Designing a nanobody against a thioredoxin-like fold protein

The target is a thioredoxin-like fold domain-containing protein from Gammaproteobacteria.

Target sequence: MKIIMVKKIMADGSPCKKCSEVLERLETSGHIEKIDQVLIAREGEVGSEGALLADYYQVDKAPFFVVEEEGLEPRIYTIYFKLVKEVLNRQAA

Starting nanobody, numbered sequentially rather than by an antibody scheme: QLQLVESGGGLVQAGGSMRLSCAASRNFEISPAGWHRQAPGKQRELVAKIRGDSTNYADSVKGRFTISRDNTKNTVYLQMNSLKVEDTAVYYCAAIERFKTELYWGQGTQVTVSS

This is the structural model for those sequences.
Amino acid sequence: MKIIMVKKIMADGSPCKKCSEVLERLETSGHIEKIDQVLIAREGEVGSEGALLADYYQVDKAPFFVVEEEGLEPRIYTIYFKLVKEVLNRQAA
Amino acid sequence: QLQLVESGGGLVQAGGSMRLSCAASRNFEISPAGWHRQAPGKQRELVAKIRGDSTNYADSVKGRFTISRDNTKNTVYLQMNSLKVEDTAVYYCAAIERFKTELYWGQGTQVTVSS
């Protein structure tokens, strides 16, 4: 299983507020250790990896998570607590 | 490890047509996929993307370019019609391996449209 977080960096270089809040929750919960990769969707910069992934999966929210399991279609989570309930807590067990 | 190989680029007169191909270096199912281009002195821009049966295009190419996929060949195509000088760029294929999230890039193929 591979968990990828995509976060948005705004044109002025600041992280989006929701992205900062979710990262803080990941750090304080210790779940940050389970995130395999963080990709950046940089506003105003076409071709950033996070922006391309968001475009390919047609996701219009940030942050979001892609959960990759072998042989399964990737699962997309745009709600942090749903990711925790369905994915992160199961891994911790 | 996975490589995408673009082919089909070259020199073409304005108003002409050209088809680009993007093949995976080994068997796998490509989905989603897309074409990007970078003109001299400009940033790389998305041209077209495909996921399943859904396609999307940049406004500058709508009605002229068509992206398609042949899953039996693990190949994505870009059909370019009514080419303009401003379409001159290096065209890059990008794809995500099905059931994975890694984005792979080709090395690019030059398209030059002469007036």
């Amino acid at each position: 299983m591979k968990i990828i977080m995509v976060k948005k960096i705004m044109a002025d270089g600041s992280p989006c507020k929701k992205c900062s809040e979710v990262l803080e929750r990941l750090e304080t919960s210790g779940h940050i250790e389970k995130i395999d990769q963080v990709l950046i969707a940089r506003e105003g910069e076409v071709g950033s990896e996070g922006a391309l992934l968001a475009d390919y999966y047609q996701v219009d929210k940030a942050p979001f998570f892609v959960v990759e399991e072998e042989g399964l279609e990737p699962r997309i989570y745009t709600i942090y607590f749903k990711l925790v309930k369905e994915v992160l807590n199961r891994q911790a067990a | 490890q996975l490589q995408l190989v673009e082919s089909g680029g070259g020199l073409v007169q304005a108003g002409g047509s050209m088809r680009l191909s993007c093949a995976a270096s080994r068997n796998f199912e490509i989905s989603p996929a897309g074409w990007h281009r970078q003109a001299p002195g400009k940033q790389r821009e998305l041209v077209a993307k495909i996921r399943g049966d859904s396609t999307n295009y940049a406004d500058s190419v709508k009605g002229r370019f068509t992206i398609s996929r042949d899953n039996t060949k693990n190949t994505v195509y870009l059909q370019m019609n009514s080419l303009k000088v401003e379409d001159t760029a290096v065209y890059y294929c990008a794809a995500i391996e099905r059931f994975k999230t890694e984005l792979y890039w080709g090395q690019g193929t030059q398209v030059t449209v002469s007036s």

Every structure and effect described here is a prediction, and none rests on a binding measurement.

Variant 1. With the starting nanobody as the baseline, what does N56Y+E102Y do by placing tyrosines in CDR2 and CDR3?

Result: The predicted effect is negative. Neither the baseline nor the variant has a reliable position on the target, so there are no contacts to explain the loss. Both mutations are dropped.

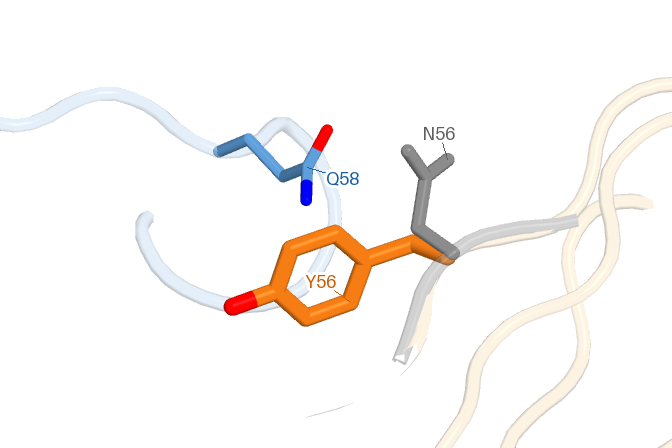
N56Y near target Q58, with the old binder laid onto the new pose; the old side chain is gray, the new one orange and target residues blue. Each close-up shows one of several predicted models, with close polar atoms joined by dashes; the discussion ignores those that don't recur across predictions.

Variant 2. What happens when R51L trades a charged CDR2 side chain for a hydrophobic one?

Result: Affinity is expected to stay about the same. The binding mode is as uncertain with leucine as with arginine, and the baseline stands.

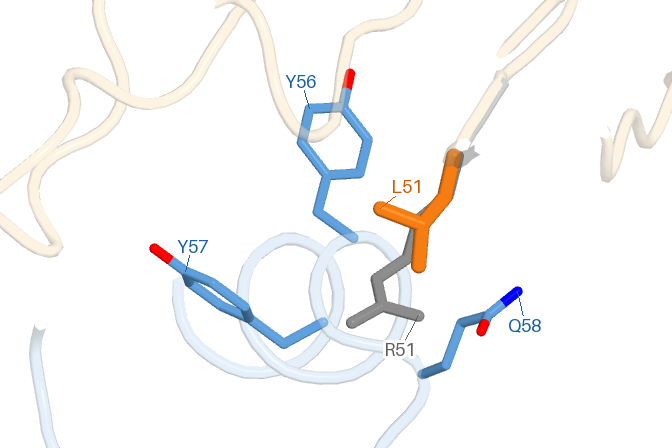
R51L with target Y56, Y57 and Q58, the old binder laid onto the new pose.

Variant 3. How does P32W+R98N fare, with a large aromatic in CDR1 and a neutral amide in CDR3?

Result: The pair is expected to reduce affinity and is discarded. With no dependable model of the complex before or after, the loss cannot be traced to either mutation.

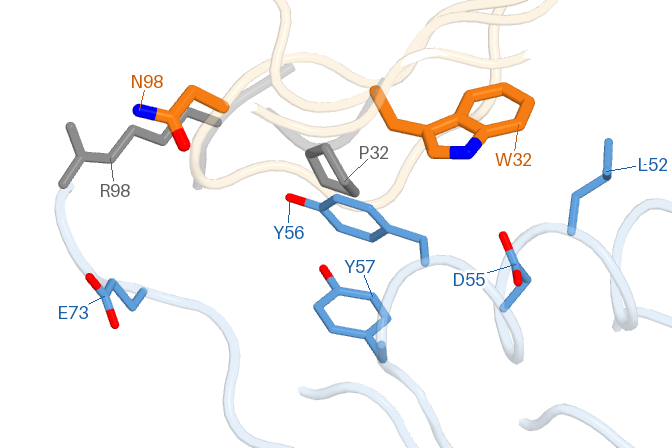
P32W+R98N with target L52, D55, Y56, Y57 and E73.

Variant 4. What follows from P32K, which replaces a rigid CDR1 proline with a long, positively charged lysine?

Result: The predicted effect is neutral. The nanobody still finds no well-defined way to sit on the target, and the starting sequence remains the baseline.

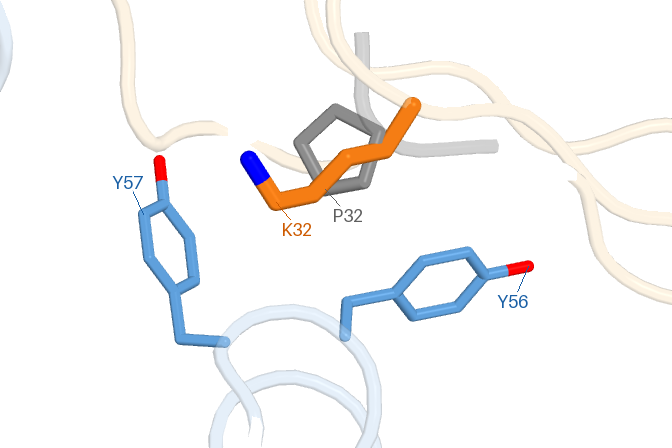
P32K beside target Y56 and Y57.

Variant 5. What does F28S+F99Y do by removing a ring from CDR1 and adding a hydroxyl to one in CDR3?

Result: Little change in affinity is expected, and neither mutation is kept. Unlike the baseline, this variant offers contacts to inspect: binder Y99 lies against the target loop at G71, L72 and E73, while binder S28 has no lasting partner. Identifiable contacts do not in themselves make a better design.

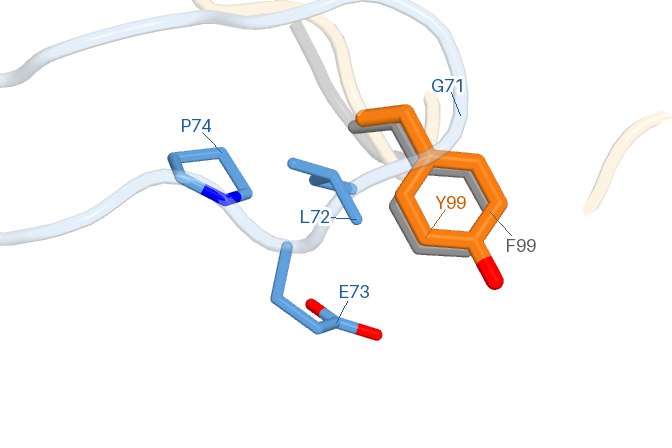
F99Y with target G71, L72, E73 and P74.

Variant 6. How does P32K+T101V, a CDR1 lysine together with a CDR3 valine, compare with the baseline?

Result: The predicted effect is strongly positive, and this becomes the baseline. The previously unsettled nanobody now has a defined binding mode. Its K32 rests against the target's helical Y56 and Y57. Its V101 nestles among target K2, I4, V66, E68 and P74, and makes a backbone hydrogen bond to target Y57.

Since P32K alone is neutral, adding T101V makes the difference, although it may need the lysine beside it. Valine has threonine's shape with a methyl in place of the hydroxyl, which probably suits the nonpolar surface of target I4, V66 and P74.

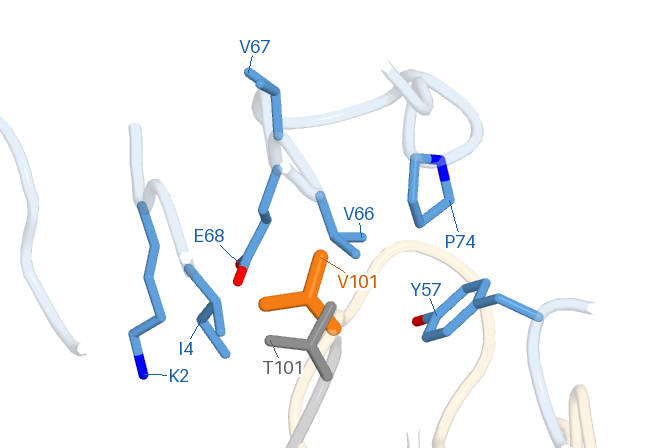
T101V among target K2, I4, Y57, V66, V67, E68 and P74.

Variant 7. What is the effect of enlarging a small CDR1 side chain through A33Y?

Result: A33Y is expected to reduce affinity sharply and is rejected. Binder A33 only grazes target Y56, yet with tyrosine the complex can no longer be modelled reliably. The ring may not fit, or it may displace neighboring binder residues.

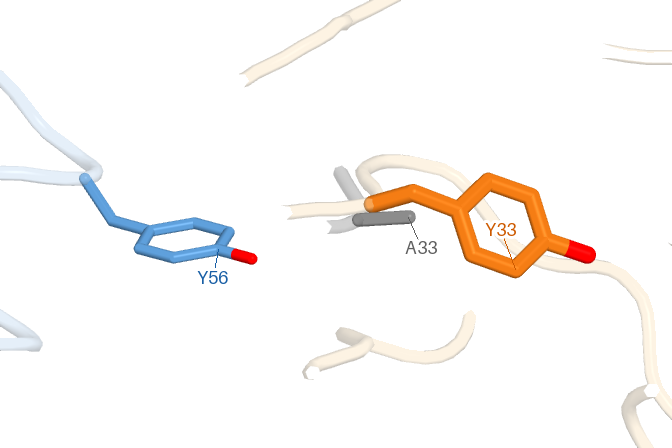
A33Y beside target Y56.

Variant 8. What happens when K49I+L103D takes a charge out of CDR2 and puts one into CDR3?

Result: A large negative effect is predicted, so the baseline holds. There, binder K49 forms a salt bridge with target D55, and both it and binder L103 lean on target Y56. The variant has no settled binding mode. Either mutation could be responsible, since isoleucine cannot form the salt bridge and aspartate is a poor substitute for leucine against an aromatic ring.

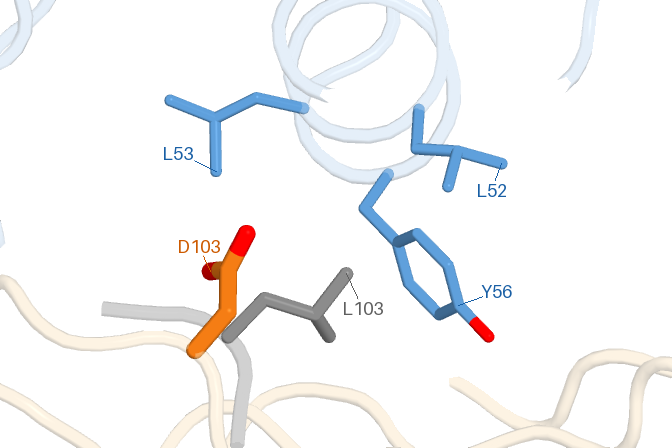
L103D with target L52, L53 and Y56, the variant laid onto the baseline pose.

Variant 9. How does G34W+E102D fare, adding bulk to CDR1 and shortening an acidic side chain in CDR3?

Result: This pair is expected to reduce affinity greatly and is set aside. In the baseline, binder G34 makes a backbone hydrogen bond to target Y56, and binder E102 lies along target K2 in a salt bridge. The variant's placement becomes uncertain. Aspartate preserves the charge, so crowding by tryptophan is the likelier cause, though the two are not separated here.

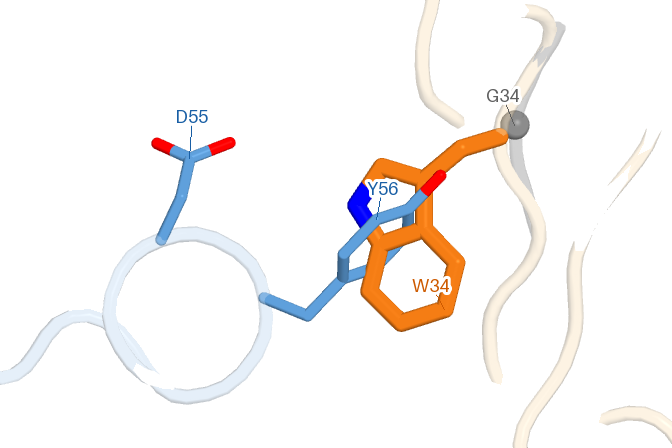
G34W with target D55 and Y56, the variant laid onto the baseline pose.

Variant 10. What comes of R51S+I96M, with a small serine in CDR2 and a flexible methionine in CDR3?

Result: The predicted effect is neutral, and the baseline is unchanged. Serine gives up the contact of binder R51 with target Q58, while methionine reaches target Y56 as well as the Y57 that isoleucine touches. Binder K100 and V101 lose their backbone hydrogen bonds to target Y57. V101 also leaves target K2 but gains a backbone bond to target E68. These gains and losses may roughly cancel.

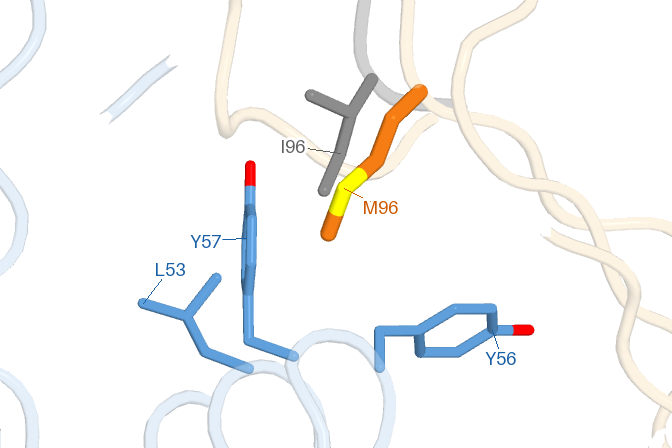
I96M with target L53, Y56 and Y57.

Variant 11. What if the same CDR2 serine accompanies a CDR3 tyrosine, in R51S+F99Y?

Result: No appreciable shift in affinity is expected, and the pair is not adopted. Binder position 51 again loses target Q58. Binder Y99 covers target G71, L72 and E73 just as phenylalanine does, suggesting that its hydroxyl adds little. Elsewhere, binder I96 picks up target Y56, while binder V101 lets go of target K2 and switches its backbone hydrogen bond from target Y57 to E68.

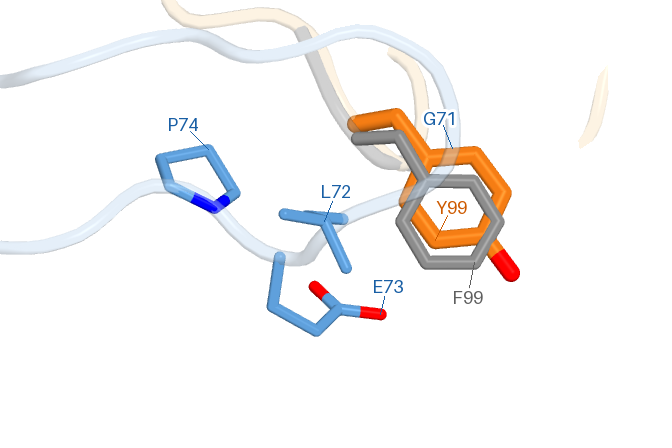
F99Y beside target G71, L72, E73 and P74.

Variant 12. What does K32I+R51H do by replacing long basic side chains in CDR1 and CDR2?

Result: The predicted effect is strongly negative, and both are dropped. In the baseline, binder K32 meets target Y56 and Y57, and binder R51 meets target Q58; the variant cannot be placed with confidence. Because position 51 has already tolerated serine, suspicion falls mainly on the branched isoleucine, although histidine may contribute.

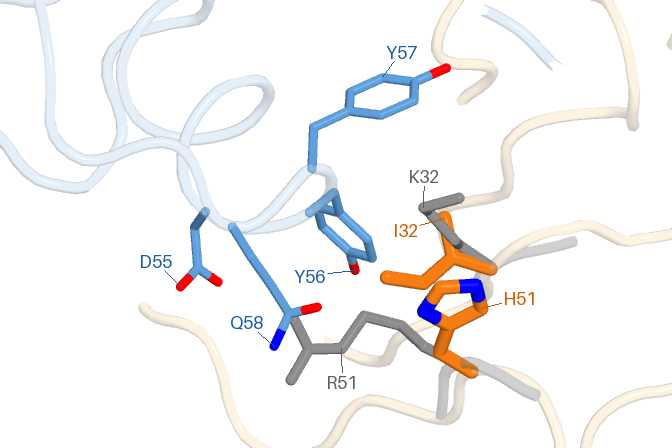
K32I+R51H with target D55, Y56, Y57 and Q58, the variant laid onto the baseline pose.

Variant 13. How does the nanobody respond to K32S+R98H, which shortens side chains in CDR1 and CDR3?

Result: These mutations are expected to reduce affinity severely, and the baseline stays. The defined binding mode disappears. Serine probably cannot span target Y56 and Y57 as lysine does, and a mostly neutral histidine is unlikely to maintain the salt bridge from binder R98 to target E73. The share of each is unknown.

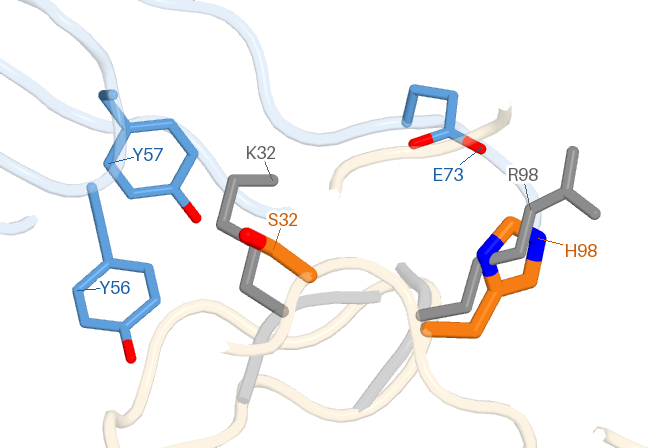
K32S+R98H with target Y56, Y57 and E73.

Variant 14. What happens when R51L+E102N removes a positive charge from CDR2 and a negative one from CDR3?

Result: The pair is expected to enhance affinity and joins the baseline. Where arginine touches only target Q58, binder L51 also lies against target Y56, a natural partner for a hydrophobic side chain. Binder N102 replaces the salt bridge to target K2 with hydrogen bonds to the target's strand residues K2 and Q37, as an amide can both donate and accept. Binder I96 also gains contact with target Y56.

Either mutation could supply the benefit. R51L alone is neutral in variant 2, but that nanobody lacks a defined interface, so the comparison settles little.

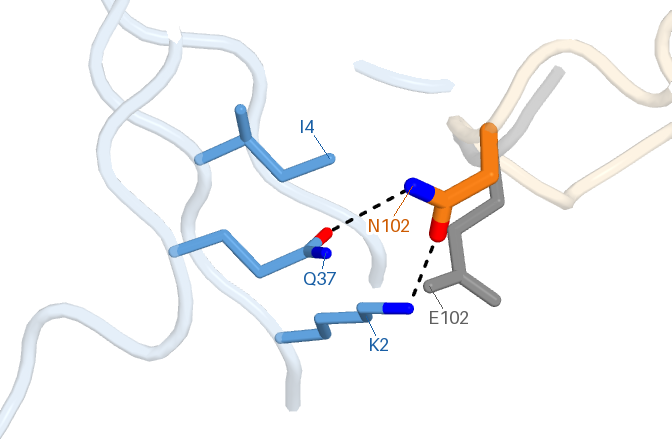
E102N with target K2, I4 and Q37.

Variant 15. What does V101T do by restoring the original CDR3 threonine in this baseline?

Result: The predicted effect is negative, so valine stays. Binder T101 still touches target I4, V66, E68 and P74, but no longer K2. It gains side-chain and backbone hydrogen bonds to target E68, and rests on target Y57 without valine's backbone bond there. Meanwhile, binder N102 loses its bonds to target K2 and Q37, and binder L103 gains contact with target L52. The new bonds apparently do not repay these losses and the cost of burying a hydroxyl in a largely nonpolar site.

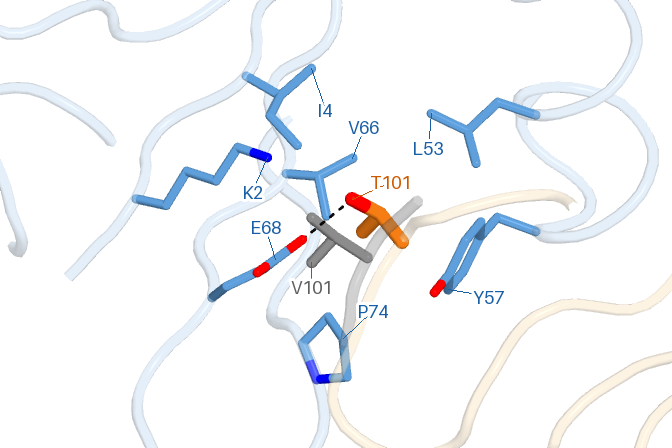
V101T among target K2, I4, L53, Y57, V66, E68 and P74.

Variant 16. How does K32V fare, with a short, branched hydrophobic residue in CDR1?

Result: On its own, K32V is expected to reduce affinity greatly, and lysine is retained. Its contacts with target Y56 and Y57 give way to an ill-defined complex. Lysine's long, flexible chain probably lies across the rings in a way valine cannot, and its charge may also favor aromatic neighbors. That reading fits the variants carrying isoleucine or serine here too.

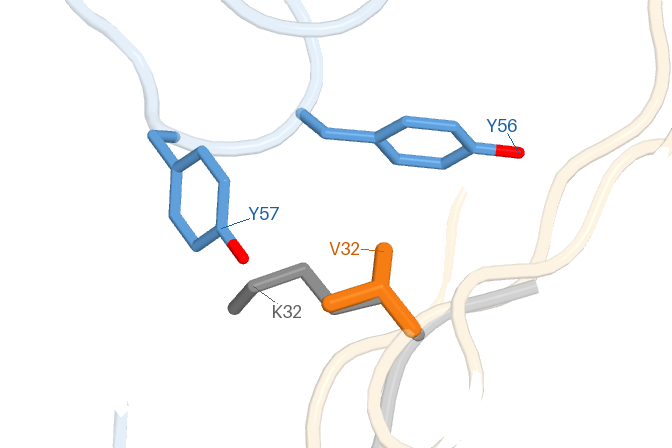
K32V beside target Y56 and Y57.

Variant 17. What follows from I96M+R98N, which puts methionine and asparagine into CDR3?

Result: The predicted effect is large and negative, and neither is kept. In the baseline, binder I96 sits against target Y56 and Y57 while binder R98 pairs with target E73; the variant has no trustworthy orientation. Methionine is tolerated in variant 10, so losing the salt bridge is the more plausible cause, though R98N is not tested alone.

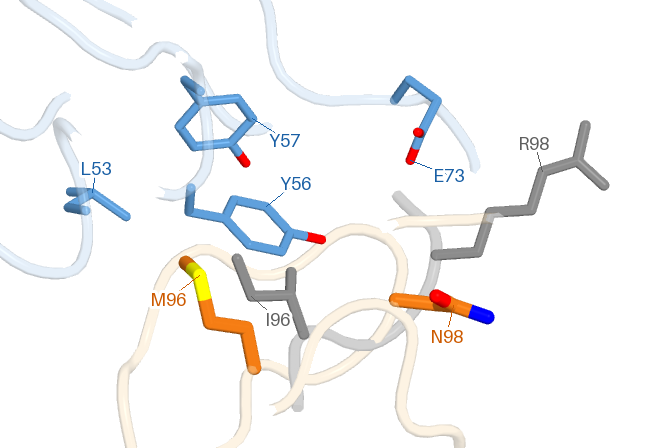
I96M+R98N with target L53, Y56, Y57 and E73.

Variant 18. What does K100H+N102D do by shifting CDR3 toward negative charge?

Result: Predicted affinity is essentially unchanged, as is the baseline. Binder H100 keeps the backbone bond to target Y57 and replaces lysine's salt bridge to target E68 with a hydrogen bond and close packing. Binder D102 exchanges the hydrogen bonds to target K2 and Q37 for a salt bridge with K2, but sits near the like charge of target E68. Binder V101 adds a backbone bond to that glutamate. The exchanges seem to balance.

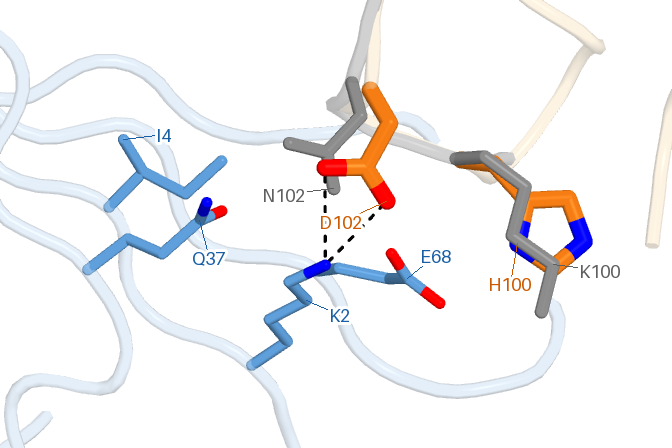
K100H+N102D with target K2, I4, Q37 and E68.

Variant 19. What is the effect of F28V, which swaps a CDR1 aromatic ring for a smaller hydrophobic group?

Result: F28V is expected to enhance affinity and is carried forward. Neither residue makes steady contact with the target. Elsewhere, binder I96 loses touch with target Y56, and binder V101 with target K2, so the contacts do not explain the gain. An indirect effect on the shape of CDR1 is possible.

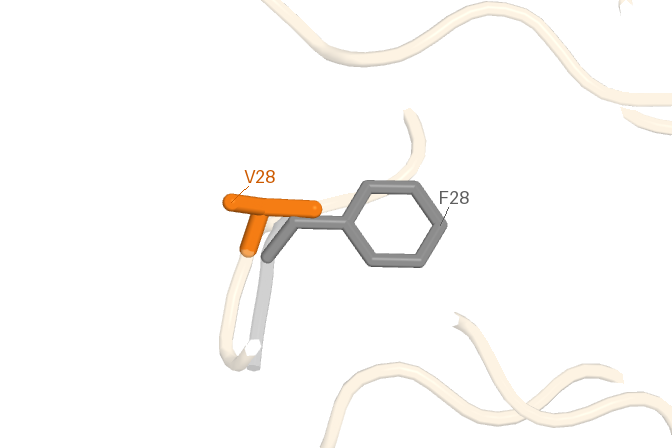
F28V, with no target residue close enough to be drawn.

The best design overall is variant 19, which carries F28V+P32K+R51L+T101V+E102N. Its interface is modelled with confidence, and the predicted effect relative to the start is strongly positive.

Final sequence: QLQLVESGGGLVQAGGSMRLSCAASRNVEISKAGWHRQAPGKQRELVAKILGDSTNYADSVKGRFTISRDNTKNTVYLQMNSLKVEDTAVYYCAAIERFKVNLYWGQGTQVTVSS

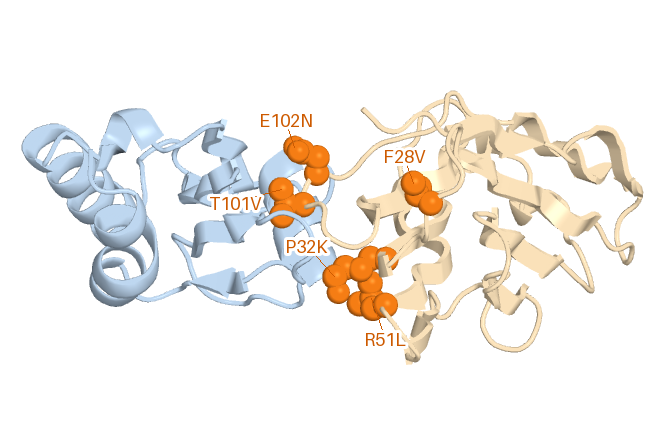
The whole final complex, with the target pale blue, the binder pale orange and side chains that differ from the start as orange spheres.

Against this target, the predictions favor a binder that surrounds the helical tyrosines Y56 and Y57. Binder K32 lies across both, hydrophobic L51, I96 and L103 pack around them, and G34, H36, K100 and V101 supply hydrogen bonds. Nearby, the binder's framework W105 covers target L52. The clearest preferences at the interface are lysine over valine at binder position 32, and valine over threonine at 101, facing target I4, V66 and P74.

Around this core, the predictions favor keeping basic binder residues opposite target acids: K49 with D55, R98 with E73 and, less strictly, K100 with E68. Binder position 99 accepts phenylalanine or tyrosine against the target loop, and asparagine at 102, reaching target K2 and Q37, is favored together with leucine at 51. These preferences come from paired mutations and are less certain. Away from the contacts, valine is favored over phenylalanine at binder position 28.

The predictions argue against a bulky ring at binder position 33 and probably 34, short or branched residues at 32, and a hydroxyl at 101. More tentatively, they also disfavor removing the charge at 49 or 98 and placing an acid at 103.